# Nanobody binding to an Acidobacteriota core-binding domain protein

The target is a core-binding (CB) domain-containing protein from Acidobacteriota, and the sequence here may represent just one of its domains. The site is mostly helical, with some loop residues, and the binder is a nanobody (VHH).

Target sequence: MTEMRKRMIESLQPAGFSERTQEAYVRAGRRLAEHYHKSPDLITEEELRQYFLYIKNVKKYARPTTTIALCGIKFFFEKTLGTRWDDL

Starting nanobody: EVQLLESGGGEVQPGGSLRLSCAASGFTFRNNHMSWYRQAPGKQREWVSVIDDGGMTLYAESVKGRFTISRDNAKNTLYLQMSSLRAEDTAVYYCARDEIYYDGDVEESWGQGTLVTVKP

The two are predicted to dock like this:
């Protein structure tokens, strides 16, 4: 978790995001890892799908909060891990 | 004062195209996520698309491959290019600004909307 958090922050810095966006994206990755008690890079596509259903339907996050989490997690996989993930 | 003014709506035939614009003022446009929502008559407002402040985009499944969200930070303008339009795309389309606070709360501001009608 600590190493993946550092890599994500290093990926975010050159991307041109505002500080608030960077903080929100790091928070999204942290919450995902905390939900499954494992490093985000070990989380499967099915687990991600279930996570977004969970935050929408159980935590009842408002649509913009869910969307920001999606953006942050998409950024993490695509830019920090280098996975091409176009299904979101 | 935040102002969001949508334009570009109109009537179009099935399979046609439209480009919506949203002129924004009263906030630092380039620092905000921007979204499109739509509301068909008698339905709840639904999310269509988002573009973050770095240009990354997401789409609702119902519009993926047919709609393109974009932004011009120099002009403080958000766009939605709609193609392959269908009857179910008939709705009032709203531009929205998503403001993220330090505590993680998000506030959303909307414009007045622009009507898109896809005629049979």
């Amino acid at each position: 978790m600590t190493e993946m958090r550092k890599r994500m922050i290093e990926s975010l810095q050159p991307a041109g995001f505002s500080e608030r966006t960077q903080e929100a994206y790091v928070r999204a990755g942290r919450r995902l890892a905390e939900h499954y008690h494992k490093s985000p890079d070990l989380i499967t596509e099915e687990e991600l799908r279930q996570y977004f259903l969970y935050i929408k339907n159980v935590k009842k996050y408002a649509r913009p909060t869910t969307t920001i989490a999606l953006c942050g997690i998409k950024f993490f996989f695509e830019k920090t891990l280098g996975t091409r993930w176009d299904d979101l | 004062e935040v102002q969001l003014l949508e334009s570009g709506g109109g009537e179009v035939q099935p399979g046609g195209s439209l480009r919506l614009s949203c002129a924004a003022s009263g906030f630092t446009f380039r620092n905000n996520h921007m979204s499109w929502y739509r509301q068909a008559p008698g339905k709840q407002r639904e999310w269509v698309s988002v573009i973050d402040d770095g240009g990354m985009t997401l789409y609702a499944e119902s519009v993926k491959g047919r709609f393109t969200i974009s932004r011009d930070n120099a002009k403080n303008t958000l766009y939605l290019q709609m193609s392959s339009l269908r009857a179910e795309d008939t709705a009032v389309y709203y531009c929205a600004r998503d403001e993220i606070y330090y505590d993680g709360d998000v506030e959303e501001s909307w414009g007045q909307g622009t009507l898109v009608t896809v005629k049979p």

Numbering is sequential along each chain and follows no antibody scheme. All structures and binding effects described here are computed, not measured. Each mutant is built on and compared with the current lead, meaning the best design so far.

## CDR2 and CDR3 near target Phe17 and Pro64

Following Asp53Glu, predicted affinity increases over the starting design. Both side chains touch target Phe17 and Thr21 and hydrogen-bond to Ser18 and Thr21. Elsewhere, binder Ile100 gains contact with target Thr21, while binder Trp47, Asp52 and Leu58 lose some packing. The longer glutamate may reach the same partners with better geometry. This mutant becomes the current lead.

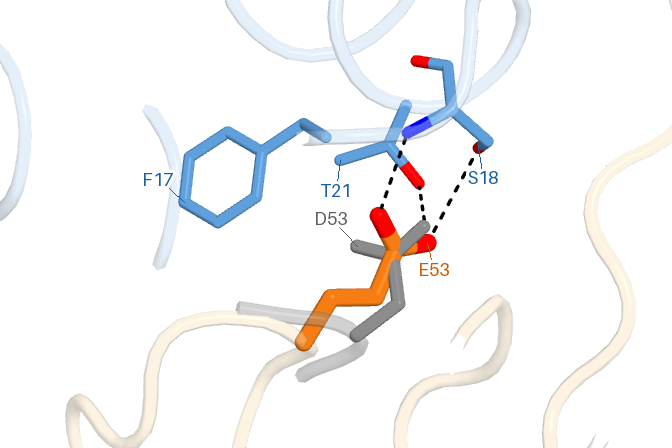
Asp53Glu, with the old side chain in gray, the new one in orange, and target Phe17, Ser18 and Thr21 in blue. Here and below, any dashes link polar atoms that lie close in one sampled model; some don't hold up in repeat predictions, and the text doesn't count them.

Introduced into the binder, Val106Met lowers predicted affinity. Valine rests against target Pro64, and methionine extends to Thr65 and Ile68 as well. The wider contact does not explain the loss, though confining a flexible side chain may carry a cost. Valine stays.

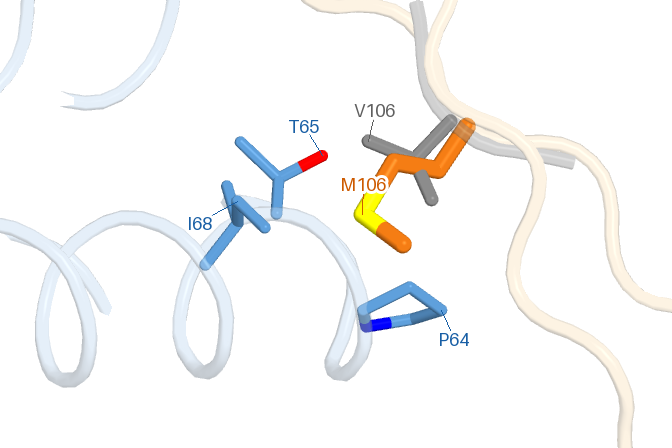
Val106Met beside target Pro64, Thr65 and Ile68.

The computed change in binding for Glu53Asn+Met56Val+Asp98Gly is a decrease. Asn53 still touches target Phe17 but gives up the hydrogen bonds to Ser18 and Thr21. Val56 keeps methionine's target partners, Cys71, Lys74 and Phe75, and Gly98 loses only a marginal contact with Pro64. The missing hydrogen bonds are a plausible cause, although no substitution is isolated. None is kept.

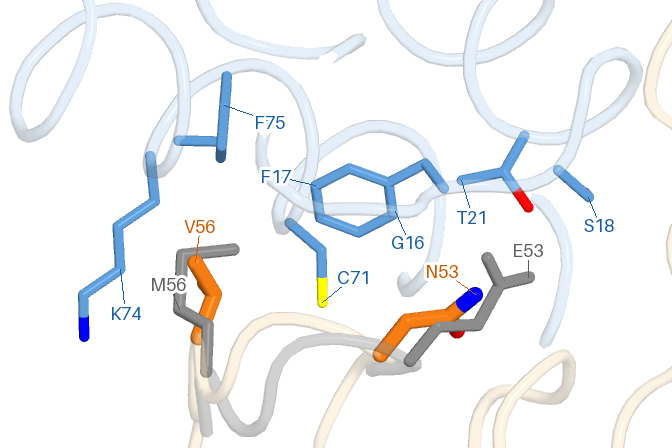
Met56Val and Glu53Asn with target Phe17, Ser18, Thr21, Cys71, Lys74 and Phe75.

## CDR1 and CDR2 around target Tyr25 and Cys71

His33Phe+Asp98His is predicted to be a setback. Phe33 lies against target Thr21, Tyr25, Ile68 and Cys71 as histidine does, but its ring has no nitrogen to hydrogen-bond with Tyr25. His98 makes firmer contact with target Pro64 than aspartate. The lost bond may outweigh that gain, and the current lead stands.

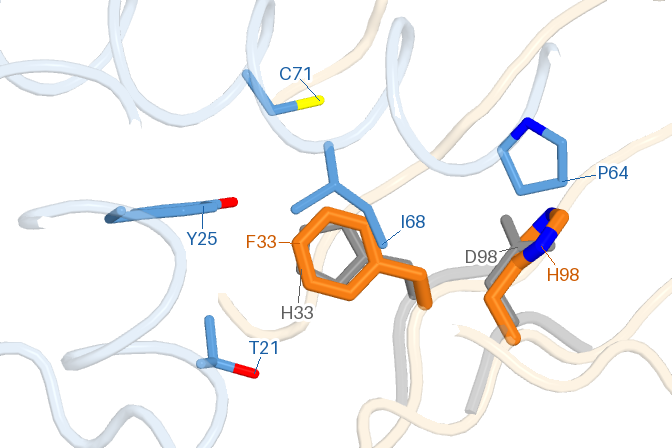
His33Phe+Asp98His among target Thr21, Tyr25, Pro64, Ile68 and Cys71.

With His33Ile+Asp52Ala, modelled affinity falls far below that of the current lead. Binder His33 and Asp52 each hydrogen-bond to target Tyr25, which neither new side chain can do. Ile33 retains only target Ile68, while Ala52 leaves Phe17 and merely grazes Tyr25 and Cys71. Depriving the tyrosine hydroxyl of polar partners probably compounds the loss of packing.

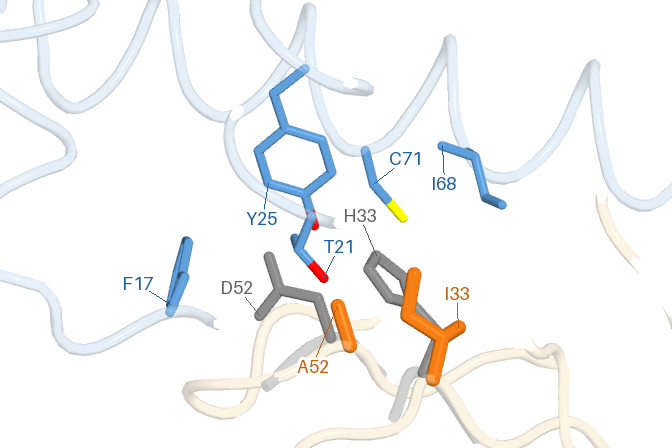
His33Ile+Asp52Ala with target Phe17, Thr21, Tyr25, Ile68 and Cys71.

Introducing Asp52Glu+Tyr101Met+Tyr102Trp severely compromises predicted affinity. Glu52 preserves the contact with target Phe17 and the hydrogen bond to Tyr25, although binder His33 loses its packing against Tyr25. At target Arg20, Met101 adds a backbone hydrogen bond and Trp102 makes less contact than tyrosine. These modest changes do not account for so large a drop.

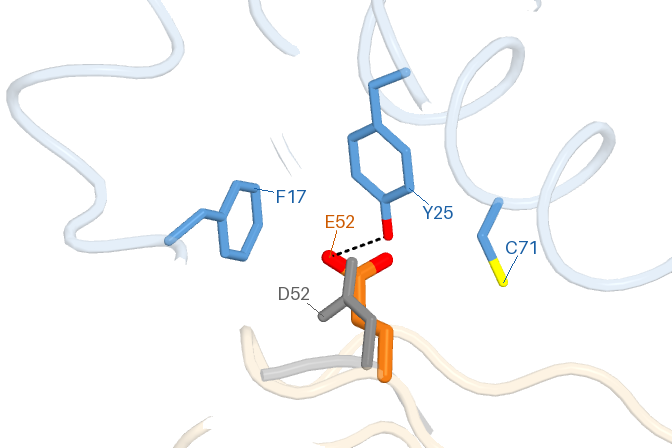
Asp52Glu beside target Phe17, Tyr25 and Cys71.

For Asp52Leu, the computed change in binding is a large decrease. The mutant has no reliably modelled position on the target, so its contacts cannot be read. Leucine resembles aspartate in shape but cannot accept a hydrogen bond from target Tyr25, which suggests that polarity matters here.

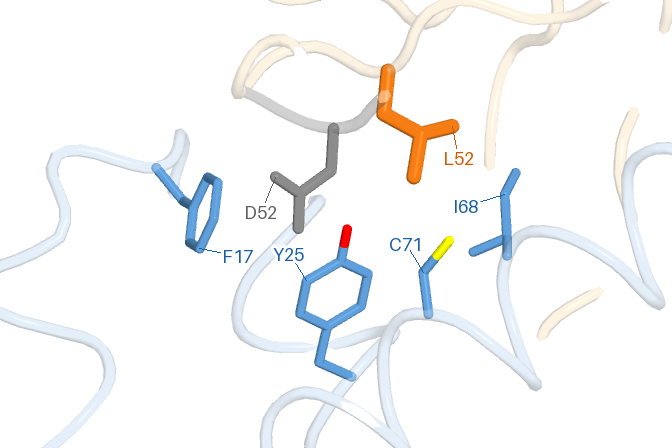
Asp52Leu with target Phe17, Tyr25, Ile68 and Cys71.

Glu53Ile+Met56Leu+Tyr59Phe is expected to be a major setback. No dependable complex emerges. Isoleucine cannot reproduce glutamate's hydrogen bonds to target Ser18 and Thr21, a possible cause. However, Leu56 also changes a side chain that meets target Cys71, Lys74 and Phe75, and Phe59 could act indirectly even though binder Tyr59 has no stable target contact.

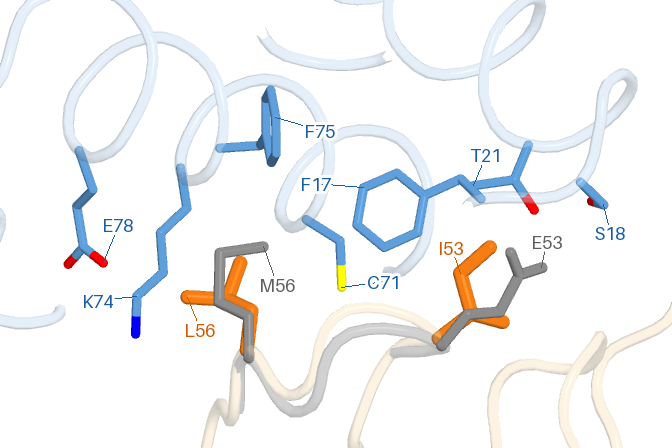
Met56Leu and Glu53Ile laid onto the earlier design's pose, near target Phe17, Ser18, Thr21, Cys71, Lys74 and Phe75.

After Leu58Thr+Gly104Ala, predicted affinity decreases sharply, and the binder cannot be placed with confidence. In the current lead, Leu58 covers target Leu70, Cys71 and Lys74, while Gly104 just brushes Arg27. A smaller, more polar threonine may cover that largely nonpolar patch poorly, but its effect cannot be separated from the alanine's.

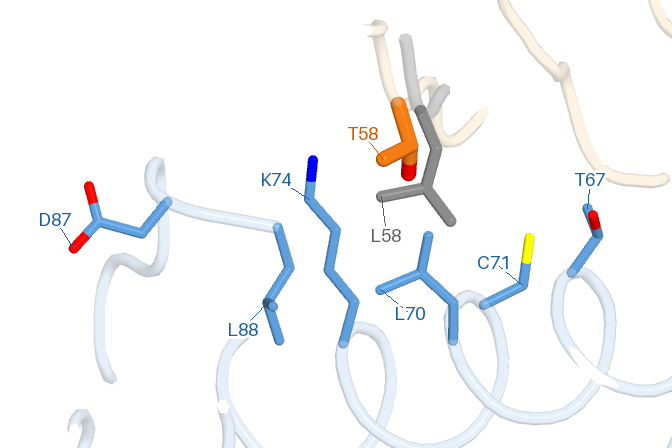
Leu58Thr near target Thr67, Leu70, Cys71 and Lys74.

Placed in the binder, His33Gln+Gly104Ala gives a much weaker modelled affinity. Gln33 keeps a hydrogen bond to target Tyr25 and adds one to Thr67, but lacks histidine's packing against Thr21 and Tyr25. Ala104 has no lasting target contact. The binder shifts, and its Trp47, Tyr102 and Val106 lose target Arg63, Arg20 and Pro64, respectively, as other contacts form. Taken with the phenylalanine and isoleucine mutants, this suggests that position 33 needs both a ring and a hydrogen bond, though each mutant carries a second substitution.

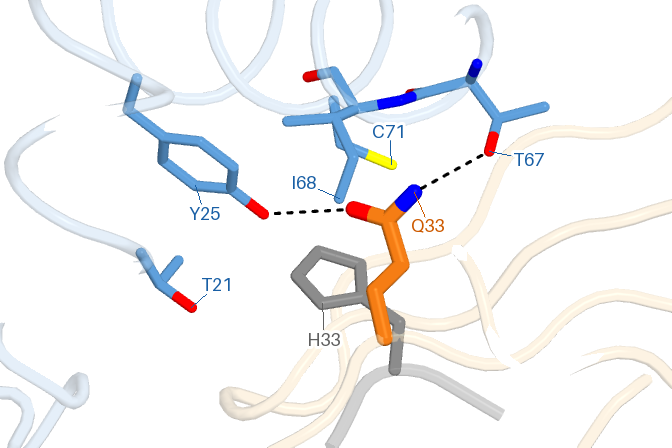
His33Gln among target Thr21, Tyr25, Thr67, Ile68 and Cys71.

## CDR3 on the helices and CDR2 beside target Phe17

The predicted effect of Ile100Ala+Gly104Ile on binding is a large decrease. Binder Ile100 spans target Arg20, Thr21, Ala24 and Ile68. In the mutant the binder repositions, leaving Ala100 against target Pro64 and Thr65 and Ile104 without a consistent partner. Alanine may be too small to bridge the helices, although either substitution could drive the shift.

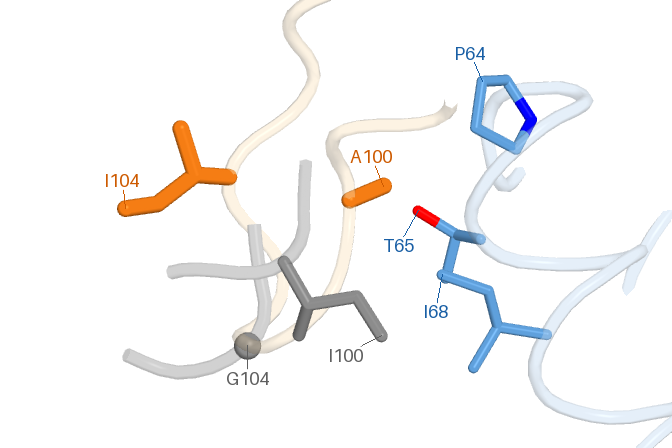
Ile100Ala+Gly104Ile near target Pro64, Thr65 and Ile68, with the old binder laid onto the new pose.

Asp52Glu alone is predicted to be a serious setback. Like aspartate, glutamate touches target Phe17 and hydrogen-bonds to Tyr25, and the only contact lost is between binder Tyr102 and target Arg20. The contacts therefore explain little, but the extra methylene may strain a closely fitted site. This substitution could by itself account for the earlier three-substitution mutant that contains it.

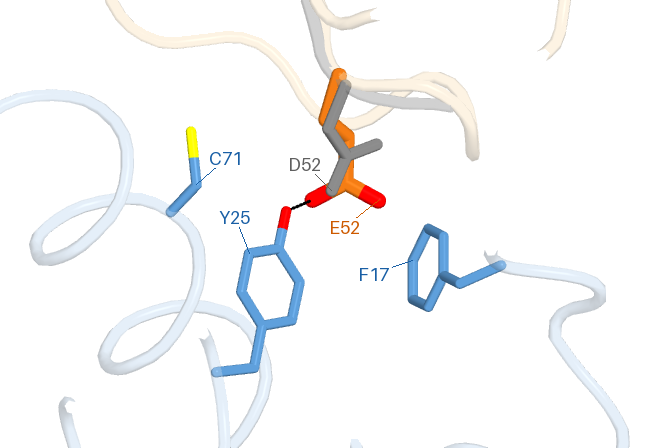
Asp52Glu with target Phe17, Tyr25 and Cys71.

Relative to the current lead, computed affinity drops steeply with Asp52Met+Gly54Asn+Gly104Ile. The complex is too uncertain to assign contacts. The replaced glycines only skim target Phe17 and Arg27, whereas methionine removes the carboxylate that bonds to Tyr25. That loss is the likeliest cause, given the other replacements of binder Asp52. The current lead still carries only Asp53Glu.

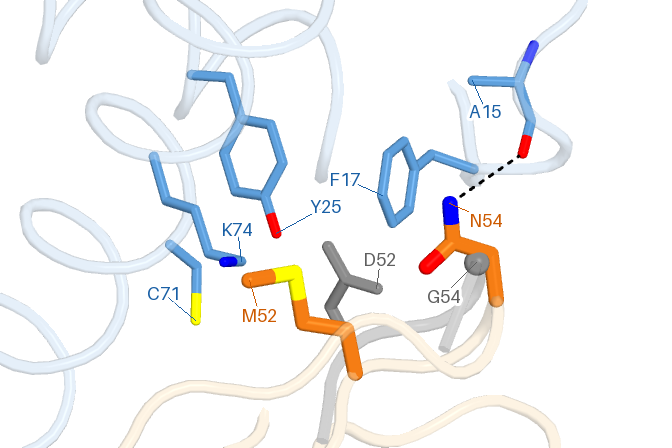
Asp52Met and Gly54Asn near target Ala15, Phe17, Tyr25, Cys71 and Lys74.

Introduced together, Gly54Asn+Asp98Tyr improve predicted affinity. Asn54 settles against target Phe17, which glycine hardly reaches. Tyr98 turns a glancing contact with target Pro64 into packing across Pro64, Thr67 and Ile68. An aromatic ring plausibly suits this mostly nonpolar surface better than a carboxylate, but either substitution may contribute. Both are carried into the current lead.

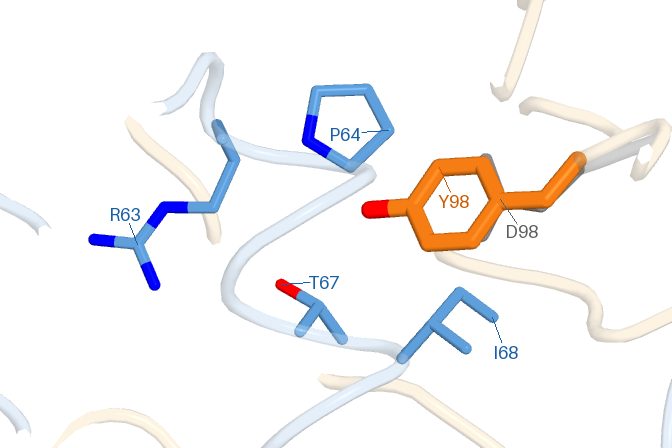
Asp98Tyr beside target Arg63, Pro64, Thr67 and Ile68.

For Ile100Ala+Tyr101Thr, the modelled change in binding is a decrease. Ile100 contacts target Arg20, Ala24 and Ile68, and its backbone hydrogen-bonds to Arg20, whereas alanine only grazes Arg20 and Ala24. Thr101 loses tyrosine's faint contact with Arg20. A new salt bridge from binder Glu99 to that arginine apparently does not make up for the lost packing, and the mutant is set aside.

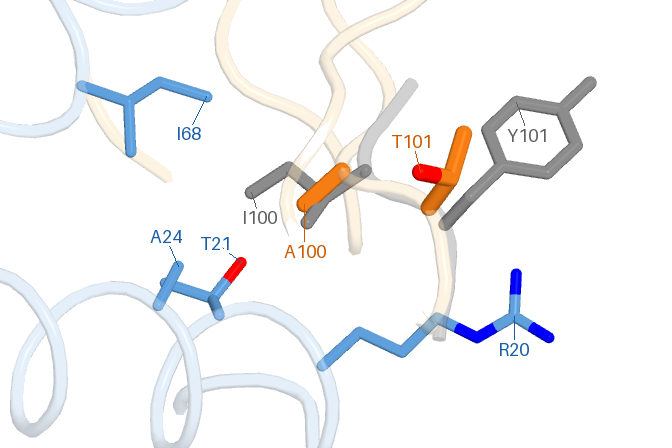
Ile100Ala+Tyr101Thr with target Arg20, Thr21, Ala24 and Ile68.

Tyr101Asp+Gly104Leu+Glu108Val is expected to be an improvement. Where glycine scarcely meets target Arg27, Leu104 lies along Glu23, Ala24 and Arg27 and hydrogen-bonds to Arg27 through its backbone. Asp101 remains at the fringe of target Arg20, where its negative charge may help, and Val108 keeps the Pro64 contact with a nonpolar side chain. Binder Ile100 loses its backbone bond to target Arg20. The leucine makes the most visible gain, but its share is not isolated. This mutant becomes the current lead.

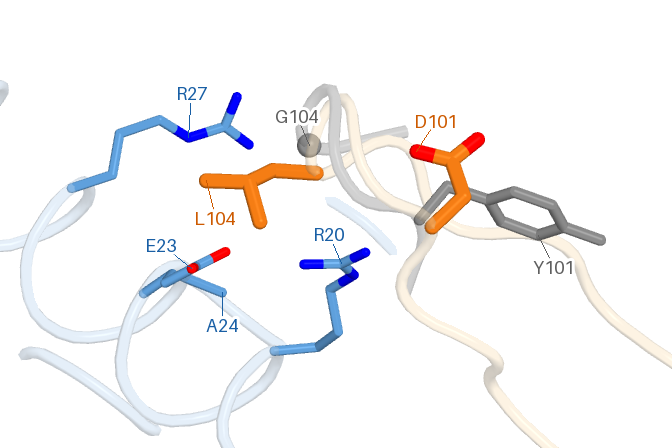
Gly104Leu and Tyr101Asp beside target Arg20, Glu23, Ala24 and Arg27.

Following Val106Tyr, predicted affinity decreases. Like methionine before it, tyrosine reaches beyond target Pro64 to Thr65 and Ile68. Meanwhile binder Ile100 loses target Ala24, and binder Leu104 loses its contact with Glu23 and its hydrogen bond to Arg27. Extra bulk here may disturb the seating of CDR3, and valine is retained.

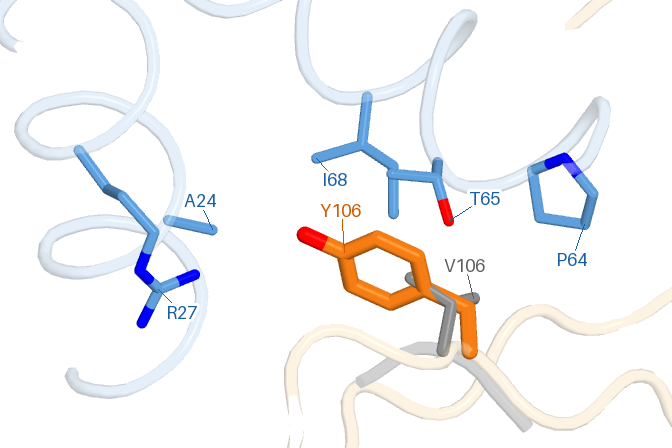
Val106Tyr with target Ala24, Arg27, Pro64, Thr65 and Ile68.

## The whole interface

The best design overall is Asp53Glu+Gly54Asn+Asp98Tyr+Tyr101Asp+Gly104Leu+Glu108Val. It is predicted to bind far better than the starting nanobody, and its interface is modelled with confidence.

Final sequence: EVQLLESGGGEVQPGGSLRLSCAASGFTFRNNHMSWYRQAPGKQREWVSVIDENGMTLYAESVKGRFTISRDNAKNTLYLQMSSLRAEDTAVYYCARYEIDYDLDVEVSWGQGTLVTVKP

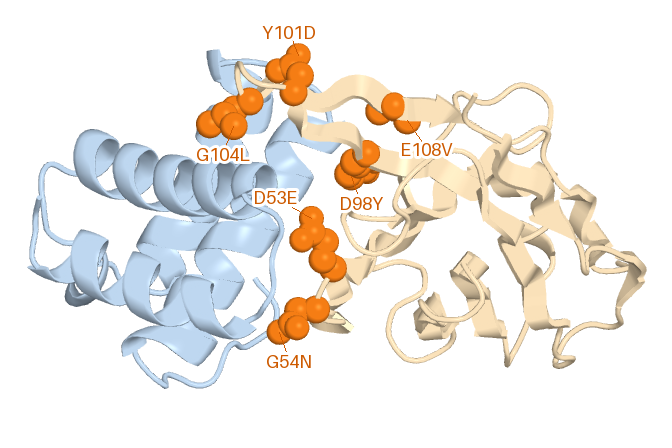
The final complex, with the target in pale blue, the binder in pale orange and side chains that differ from the start as orange spheres.

The predictions favor a closely fitted polar center: binder His33 and Asp52 hydrogen-bonded to target Tyr25, and binder Glu53 to target Ser18 and Thr21. Length matters as well as charge, since exchanging aspartate for glutamate helps at position 53 and is very costly at 52.

Around that center, they favor nonpolar or aromatic cover for the helices. Binder Met56 and Leu58 surround target Cys71, Tyr98 lies over Pro64, Thr67 and Ile68, Ile100 bridges Ala24 and Ile68, and Leu104 reaches Glu23 and Arg27. Binder Asn54 adds contact with target Phe17, and Asp101 and Val108 are compatible with the improved design. Support for these choices comes from combined substitutions and is less certain. The binder's framework residues Tyr37 and Trp47 meet target Arg63 but are untested.

The predictions argue against replacing binder His33 or Asp52, removing the carboxylate at 53, shrinking Leu58 or Ile100, or enlarging Val106. A side chain that touches more of this target does not necessarily improve predicted binding, so each gain has to be weighed against the fit of its neighbors.